# Swaps in a minibinder against a bacterial GNAT acetyltransferase

The target is a bacterial acetyltransferase (GNAT) family protein.

Target sequence: MALIEAGTPVGILAHAEGRTVGWCSVAPRETYRKLSRQQDDTEAGIWSIVCFYVPKASRGSGLASALLDAAIDHAFANGARTIEAYPVDKASPSYRFMGFRNMFVARGFHEIGMAGSRRHVMRLER

Starting binder: MEIEFSDTSEPKPPSLDFVEEVIKEIIKELEEEEKDDDDDDDVEFLLYVLRLFRRSVLKALAQS

All structures and outcomes described here are computational predictions, not measurements.

## D39I + K59N

The starting binder serves as the reference until a variant improves on it. Its loop residue D39 hydrogen-bonds to target Y95 and forms a salt bridge with target R118, while K59 grazes target E5. The variant is predicted to bind far more weakly. It has no reliable pose, but isoleucine's inability to pair with arginine may contribute.

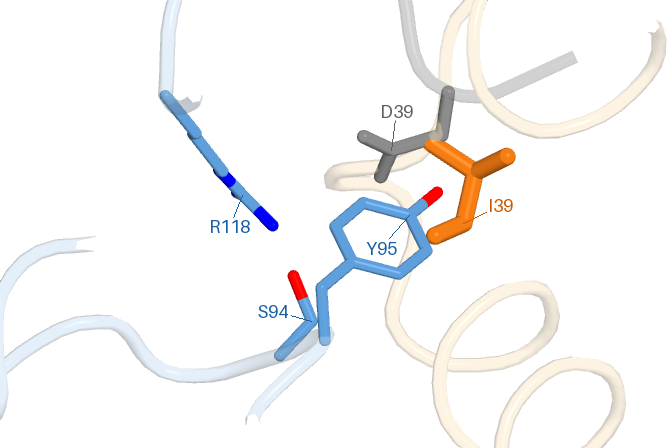
D39I is overlaid on the reference pose near target S94, Y95 and R118, with the old side chain gray, the new one orange and target residues blue. Throughout, dashed lines are the polar contacts of just the one model drawn; some don't hold up in repeat predictions, and the text doesn't count them.

## E29K + D38E + D39N + S56R

Binder E29 and D39 pair with target R59 and R118, respectively. D38 brushes target S117, and S56 hydrogen-bonds to the target T8 backbone. The predicted effect is strongly negative, leaving the pose uncertain. Removing two acids and adding two bases probably suits this arginine-bearing surface poorly.

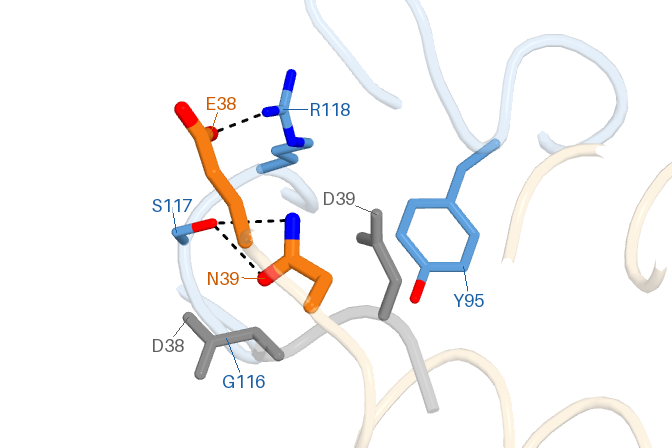
D39N and D38E are shown with target Y95, S117 and R118.

## E2Q + D38S + F45M + L50F

F45, in the binder's second helix, packs against target Y32, L35 and V50; the other three residues make only glancing contact. These swaps are predicted to diminish binding. F50 gains packing on target W23, but M45 hardly engages the patch that phenylalanine covered, suggesting that the ring fits there better than a flexible chain.

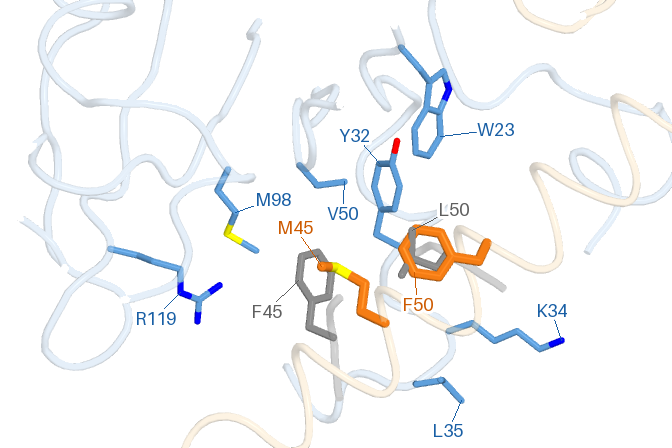
F45M and L50F appear with target W23, Y32, L35 and V50.

## F18I + F45W

F18, in the binder's first helix, lies across target T20 through W23 and Y53, while F45 covers the patch around target Y32. The pair is predicted to be severely damaging, and no dependable pose emerges. Isoleucine may cover too little surface, tryptophan may need too much room, or both.

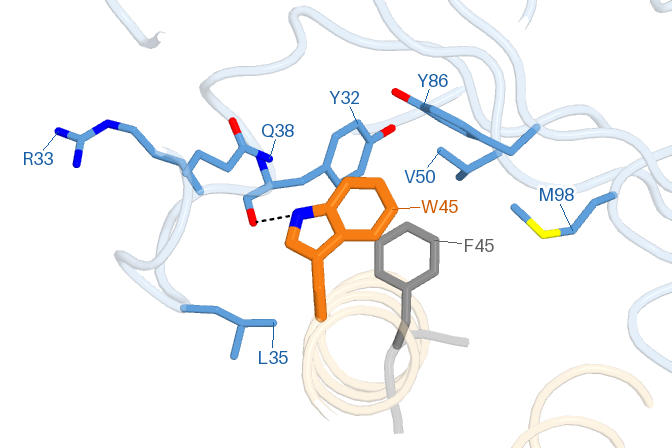
F45W is drawn among target Y32, L35, V50 and M98.

## E2I + P14F + E33I + S56F

Binder E2 skims target H15 through E17, and P14 rests on target L13. E33 and S56 hydrogen-bond to the target backbone at Y95 and T8. Much weaker binding is predicted. Without a trustworthy pose the cause is unclear, although phenylalanine may crowd sites that held small residues.

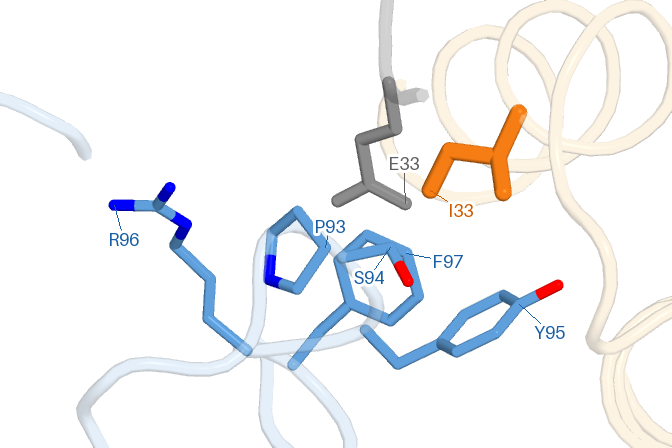
E33I is overlaid on the reference pose beside target S94, Y95 and R96.

## E4R + Y48N + R51G

Binder E4 pairs with target H15, backbone to backbone. Y48 hydrogen-bonds to the target T31 backbone and touches target K34, while R51 has no steady partner. The swaps are predicted to be tolerated, without gain, and are not kept. R4 retains the backbone bond, which needs no particular side chain. N48 bonds to the target L35 backbone, plausibly offsetting the lost tyrosine contacts.

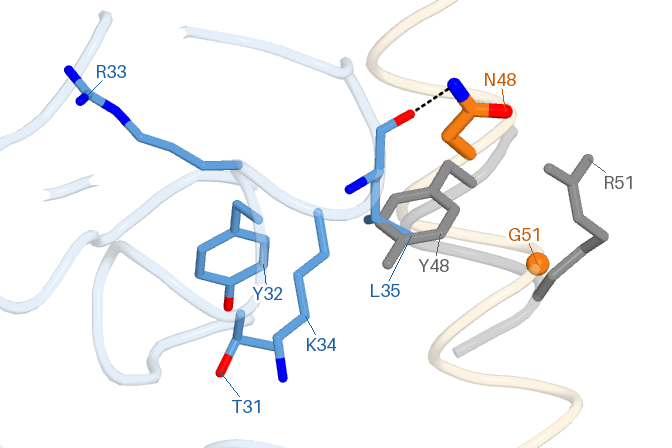
Y48N and R51G are shown with target T31, K34 and L35.

## F18R + E29T + Y48F

Binder F18 covers the surface around target W23, E29 pairs with target R59, and Y48 bonds to target T31. The combination is predicted to diminish binding sharply. The binder cannot be placed reliably; a charge on the largely nonpolar surface under F18 is one likely cost.

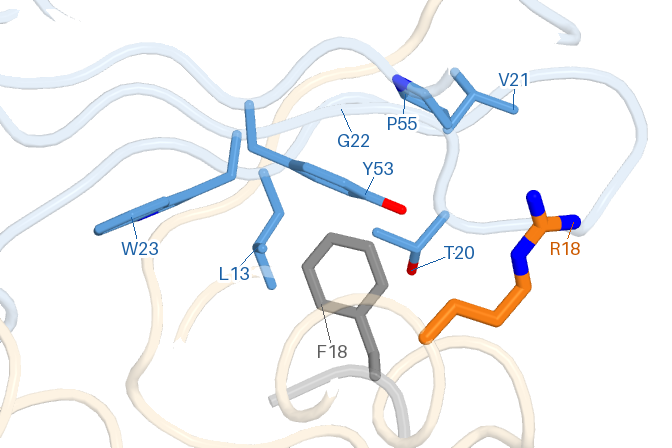
F18R appears with target T20, V21, G22, W23 and Y53.

## S6T + E33M + D38E + Y48D

S6, in the binder's strand, hydrogen-bonds to target L13 and H15. E33 and Y48 bond to the target backbone at Y95 and T31, and D38 just reaches target S117. This variant is predicted to bind more tightly and becomes the reference.

T6 keeps both bonds and adds packing on target H15, probably through its extra methyl group. The longer E38 hydrogen-bonds to target S117. M33 lies against target S94 and Y95, D48 touches target L35, and E29 gains a salt bridge with target R96. No single swap can be credited.

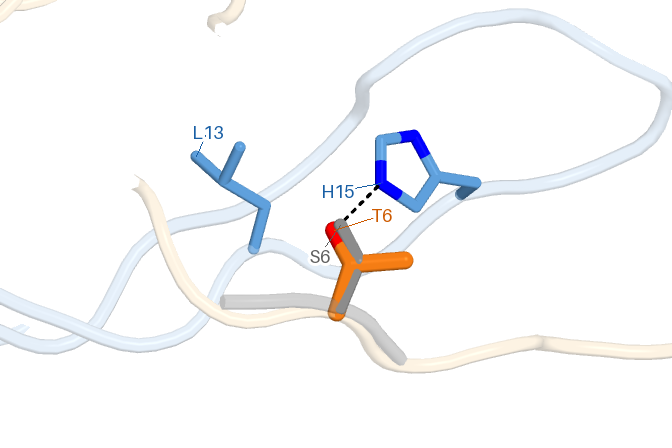
S6T is shown beside target L13 and H15.

## E44R + L46K

Binder E44 has no steady target contact in this reference, and L46 lightly touches target C51 and M98. The predicted effect is strongly negative. R44 finds no partner, K46 lies against target F97, and E29 loses its bridge to target R96. Lysine's charge may be costly in these nonpolar surroundings, though E44R could also contribute.

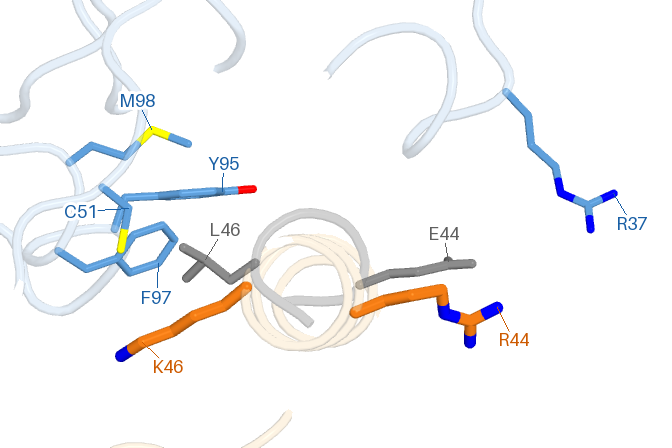
L46K and E44R are drawn with target R37, C51, F97 and M98.

## E25S + V43A + F53G

Binder E25 rests on target Y53 and binder F53 on target W23, while V43 lacks a consistent partner. The smaller side chains are predicted to be highly damaging. No reliable pose results, but glycine removes an aromatic ring and may also destabilize the second helix.

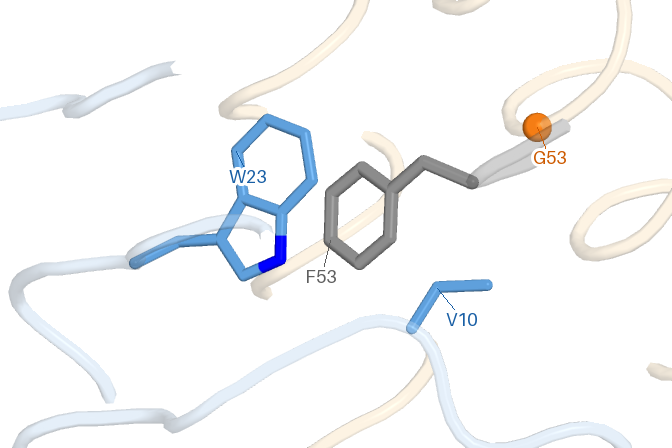
F53G is overlaid on the reference pose near target V10 and W23.

## F5E + E29Y

Binder F5 sits among target I12, A14, A66, L67 and A70, and E29 pairs with target R59 and R96. The variant is predicted to bind far more weakly, with an unresolved pose. Glutamate probably suits the wholly nonpolar F5 site badly, and tyrosine cannot replace the salt bridges.

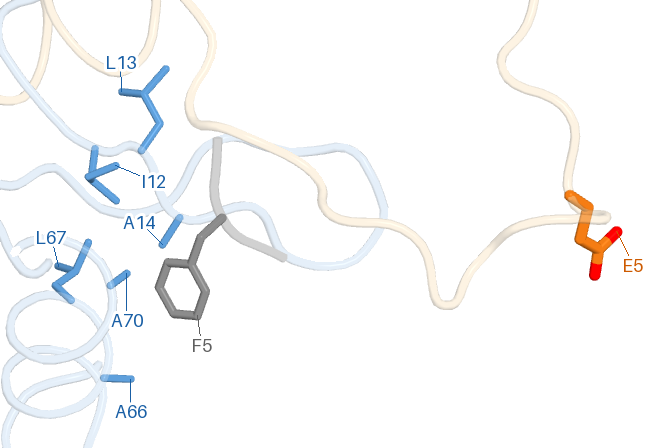
F5E is overlaid on the reference pose among target I12, A14, A66, L67 and A70.

## P14S + E38R

P14, early in the binder's first helix, touches target L13, and E38 hydrogen-bonds to target S117. The pair is predicted to boost binding, and both swaps enter the reference.

S14 bonds to the target T20 backbone, and binder S15 also bonds to that threonine. R38 only grazes target Y95, but its neighbor D37 gains a salt bridge with target R118. Serine, unlike proline, can donate hydrogen bonds and may help seat the helix, although its effect is not isolated.

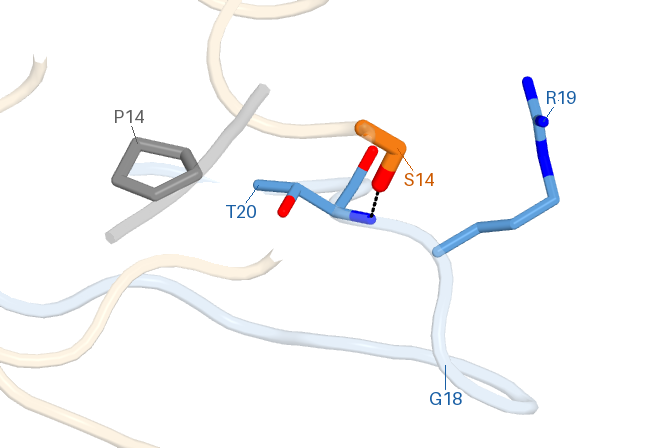
P14S is shown near target G18, R19 and T20, with the old binder overlaid on the new pose.

## E29K + M33L + D39N + L46M

All four binder residues meet one stretch of the target: E29 at F97, M33 at S94 and Y95, D39 at Y95, and L46 at Y95, F97 and M98. Predicted binding is greatly diminished. The pose shifts, K29 and N39 disengage, L33 keeps only target S94, and M46 meets target M98 and R119. Losing negative charge near the target's arginines is again a plausible cause.

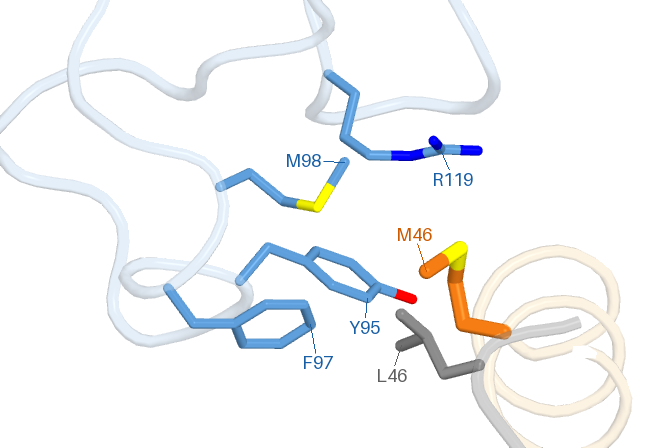
L46M appears with target Y95, F97, M98 and R119, with the old binder overlaid on the new pose.

## R38E + E44R

Binder R38 brushes target Y95, and E44 now forms a salt bridge with target R37. Exchanging their charges is predicted to be very damaging. The binder shifts, and neither new residue holds a contact. Glutamate at 38 was compatible with an earlier reference, so suspicion falls on R44, which target R37 may repel.

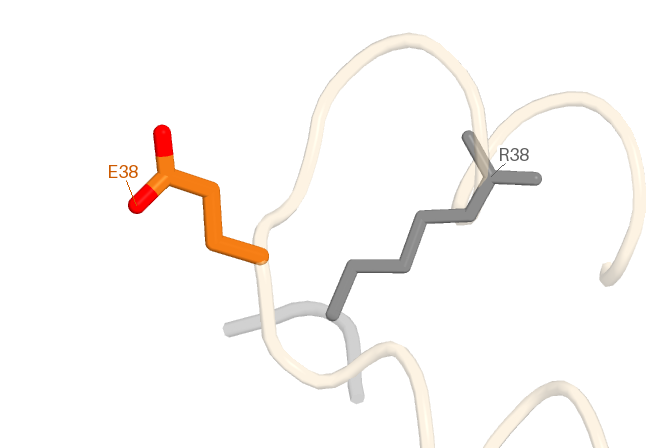
R38E is shown with the old binder overlaid on the new pose and no target residue near enough to draw.

## E4R + K59R

Binder E4 bonds to and lies against target H15, whereas K59 has no lasting contact. The predicted effect is large and negative. The pose shifts and binder T8 loses a hydrogen bond to target V10. Yet R4 keeps its backbone bond and R59 merely skims target E5, so the local contacts do not explain the loss.

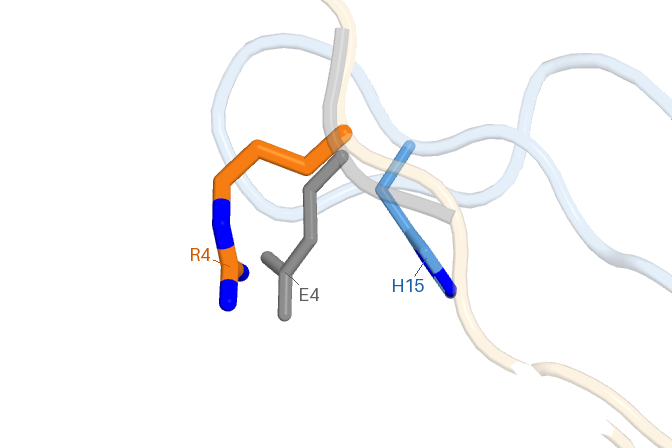
E4R is drawn beside target H15.

## E4D + L46F + F53Y

Binder E4 pairs with target H15, L46 packs against target Y95, F97 and M98, and F53 meets target L13 and W23. The variant is predicted to bind much more weakly. D4 keeps the backbone bond and binder Y53 adds one to target V10, but F46 retains only target M98, and binder F18 loses target W23. The larger side chains may disturb how the helices sit.

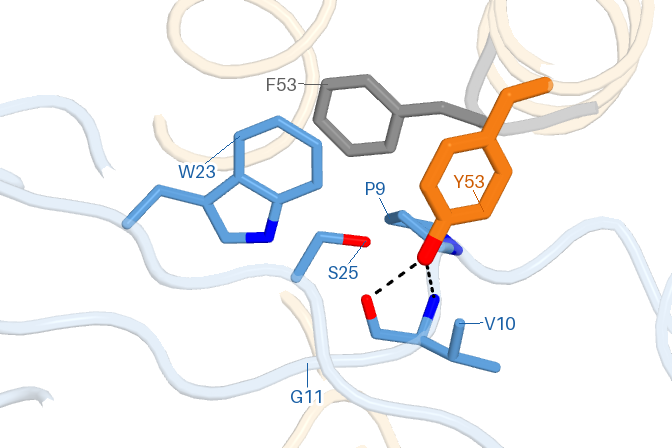
F53Y appears with target V10 and W23, with the old binder overlaid on the new pose.

## M1N + E4R + L58Y

Binder M1 touches target A16, E4 pairs with target H15, and L58 has no steady partner. Predicted binding is essentially unchanged, and the reference stands. N1 grazes target E17, R4 keeps the backbone bond, and Y58 stays unengaged. This tolerance of E4R suggests that the loss with E4R + K59R arises from K59R or the combination.

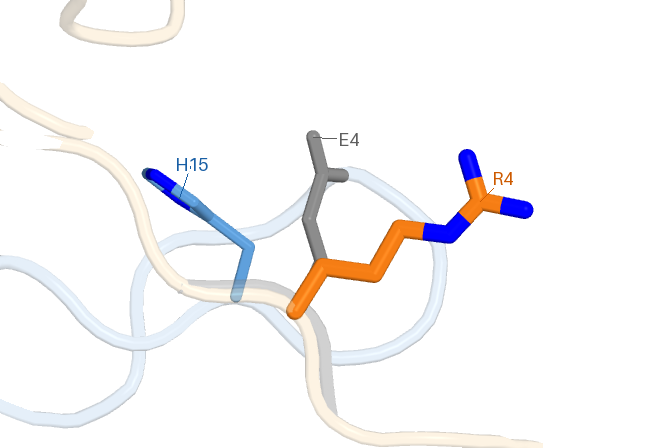
E4R is shown next to target H15.

## K12I + L46M + D48N

Binder K12 touches target H15, L46 meets target Y95, F97 and M98, and D48 rests on target L35. The swaps are predicted to be advantageous and are all kept.

I12 spreads across target H15, G18 and R19, and M46 settles on target C51 and F97. N48 bonds to the target L35 backbone, plausibly because its amide can donate a hydrogen bond where aspartate cannot. Binder E34 also gains a salt bridge with target R118. The individual contributions cannot be separated.

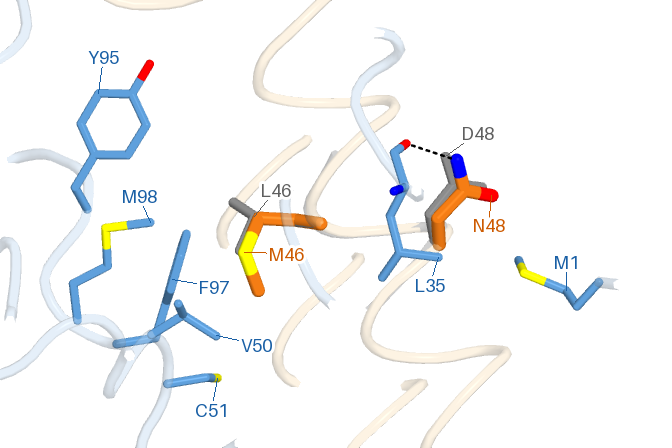
L46M and D48N are drawn with target L35, C51, F97 and M98.

## S6T + K12I + P14S + E33M + D38R + L46M + Y48N

The last variant is the best overall. With these net swaps, it is predicted to bind far more tightly than the starting binder, through a confidently modelled interface.

Final binder: MEIEFTDTSEPIPSSLDFVEEVIKEIIKELEEMEKDDRDDDDVEFMLNVLRLFRRSVLKALAQS

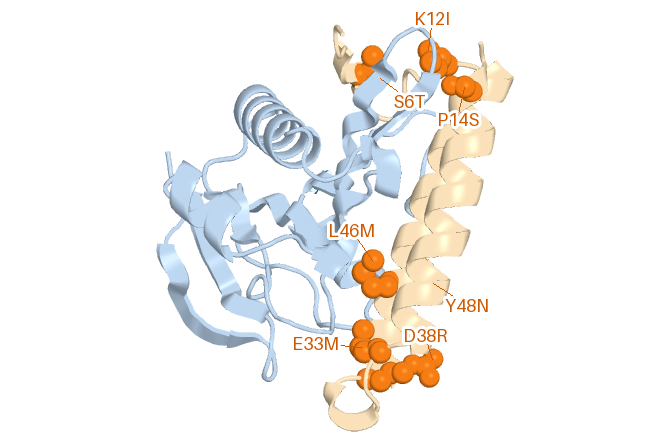
The final complex shows the target in pale blue, the binder in pale orange and side chains differing from the start as orange spheres.

The predictions favor a binder that keeps four phenylalanines: F5 in the nonpolar site around target I12 and L67, F18 and F53 against target W23, and F45 on target Y32, L35 and V50. Binder positions 4, 6 and 8 pair with the target's backbone, with position 4 accepting either charge. Around this core, the favored combination has nonpolar side chains at 12, 33 and 46 and small hydrogen-bonding ones at 6, 14 and 48. Acidic binder residues at 34, 37 and 42 complement target R118 and R119.

Because the swaps come in groups, what to avoid is inferred. The predictions disfavor replacing the phenylalanines, placing charge at 5, 18 or 46, removing the acids at 29, 39 or 44, and adding bulk at 56.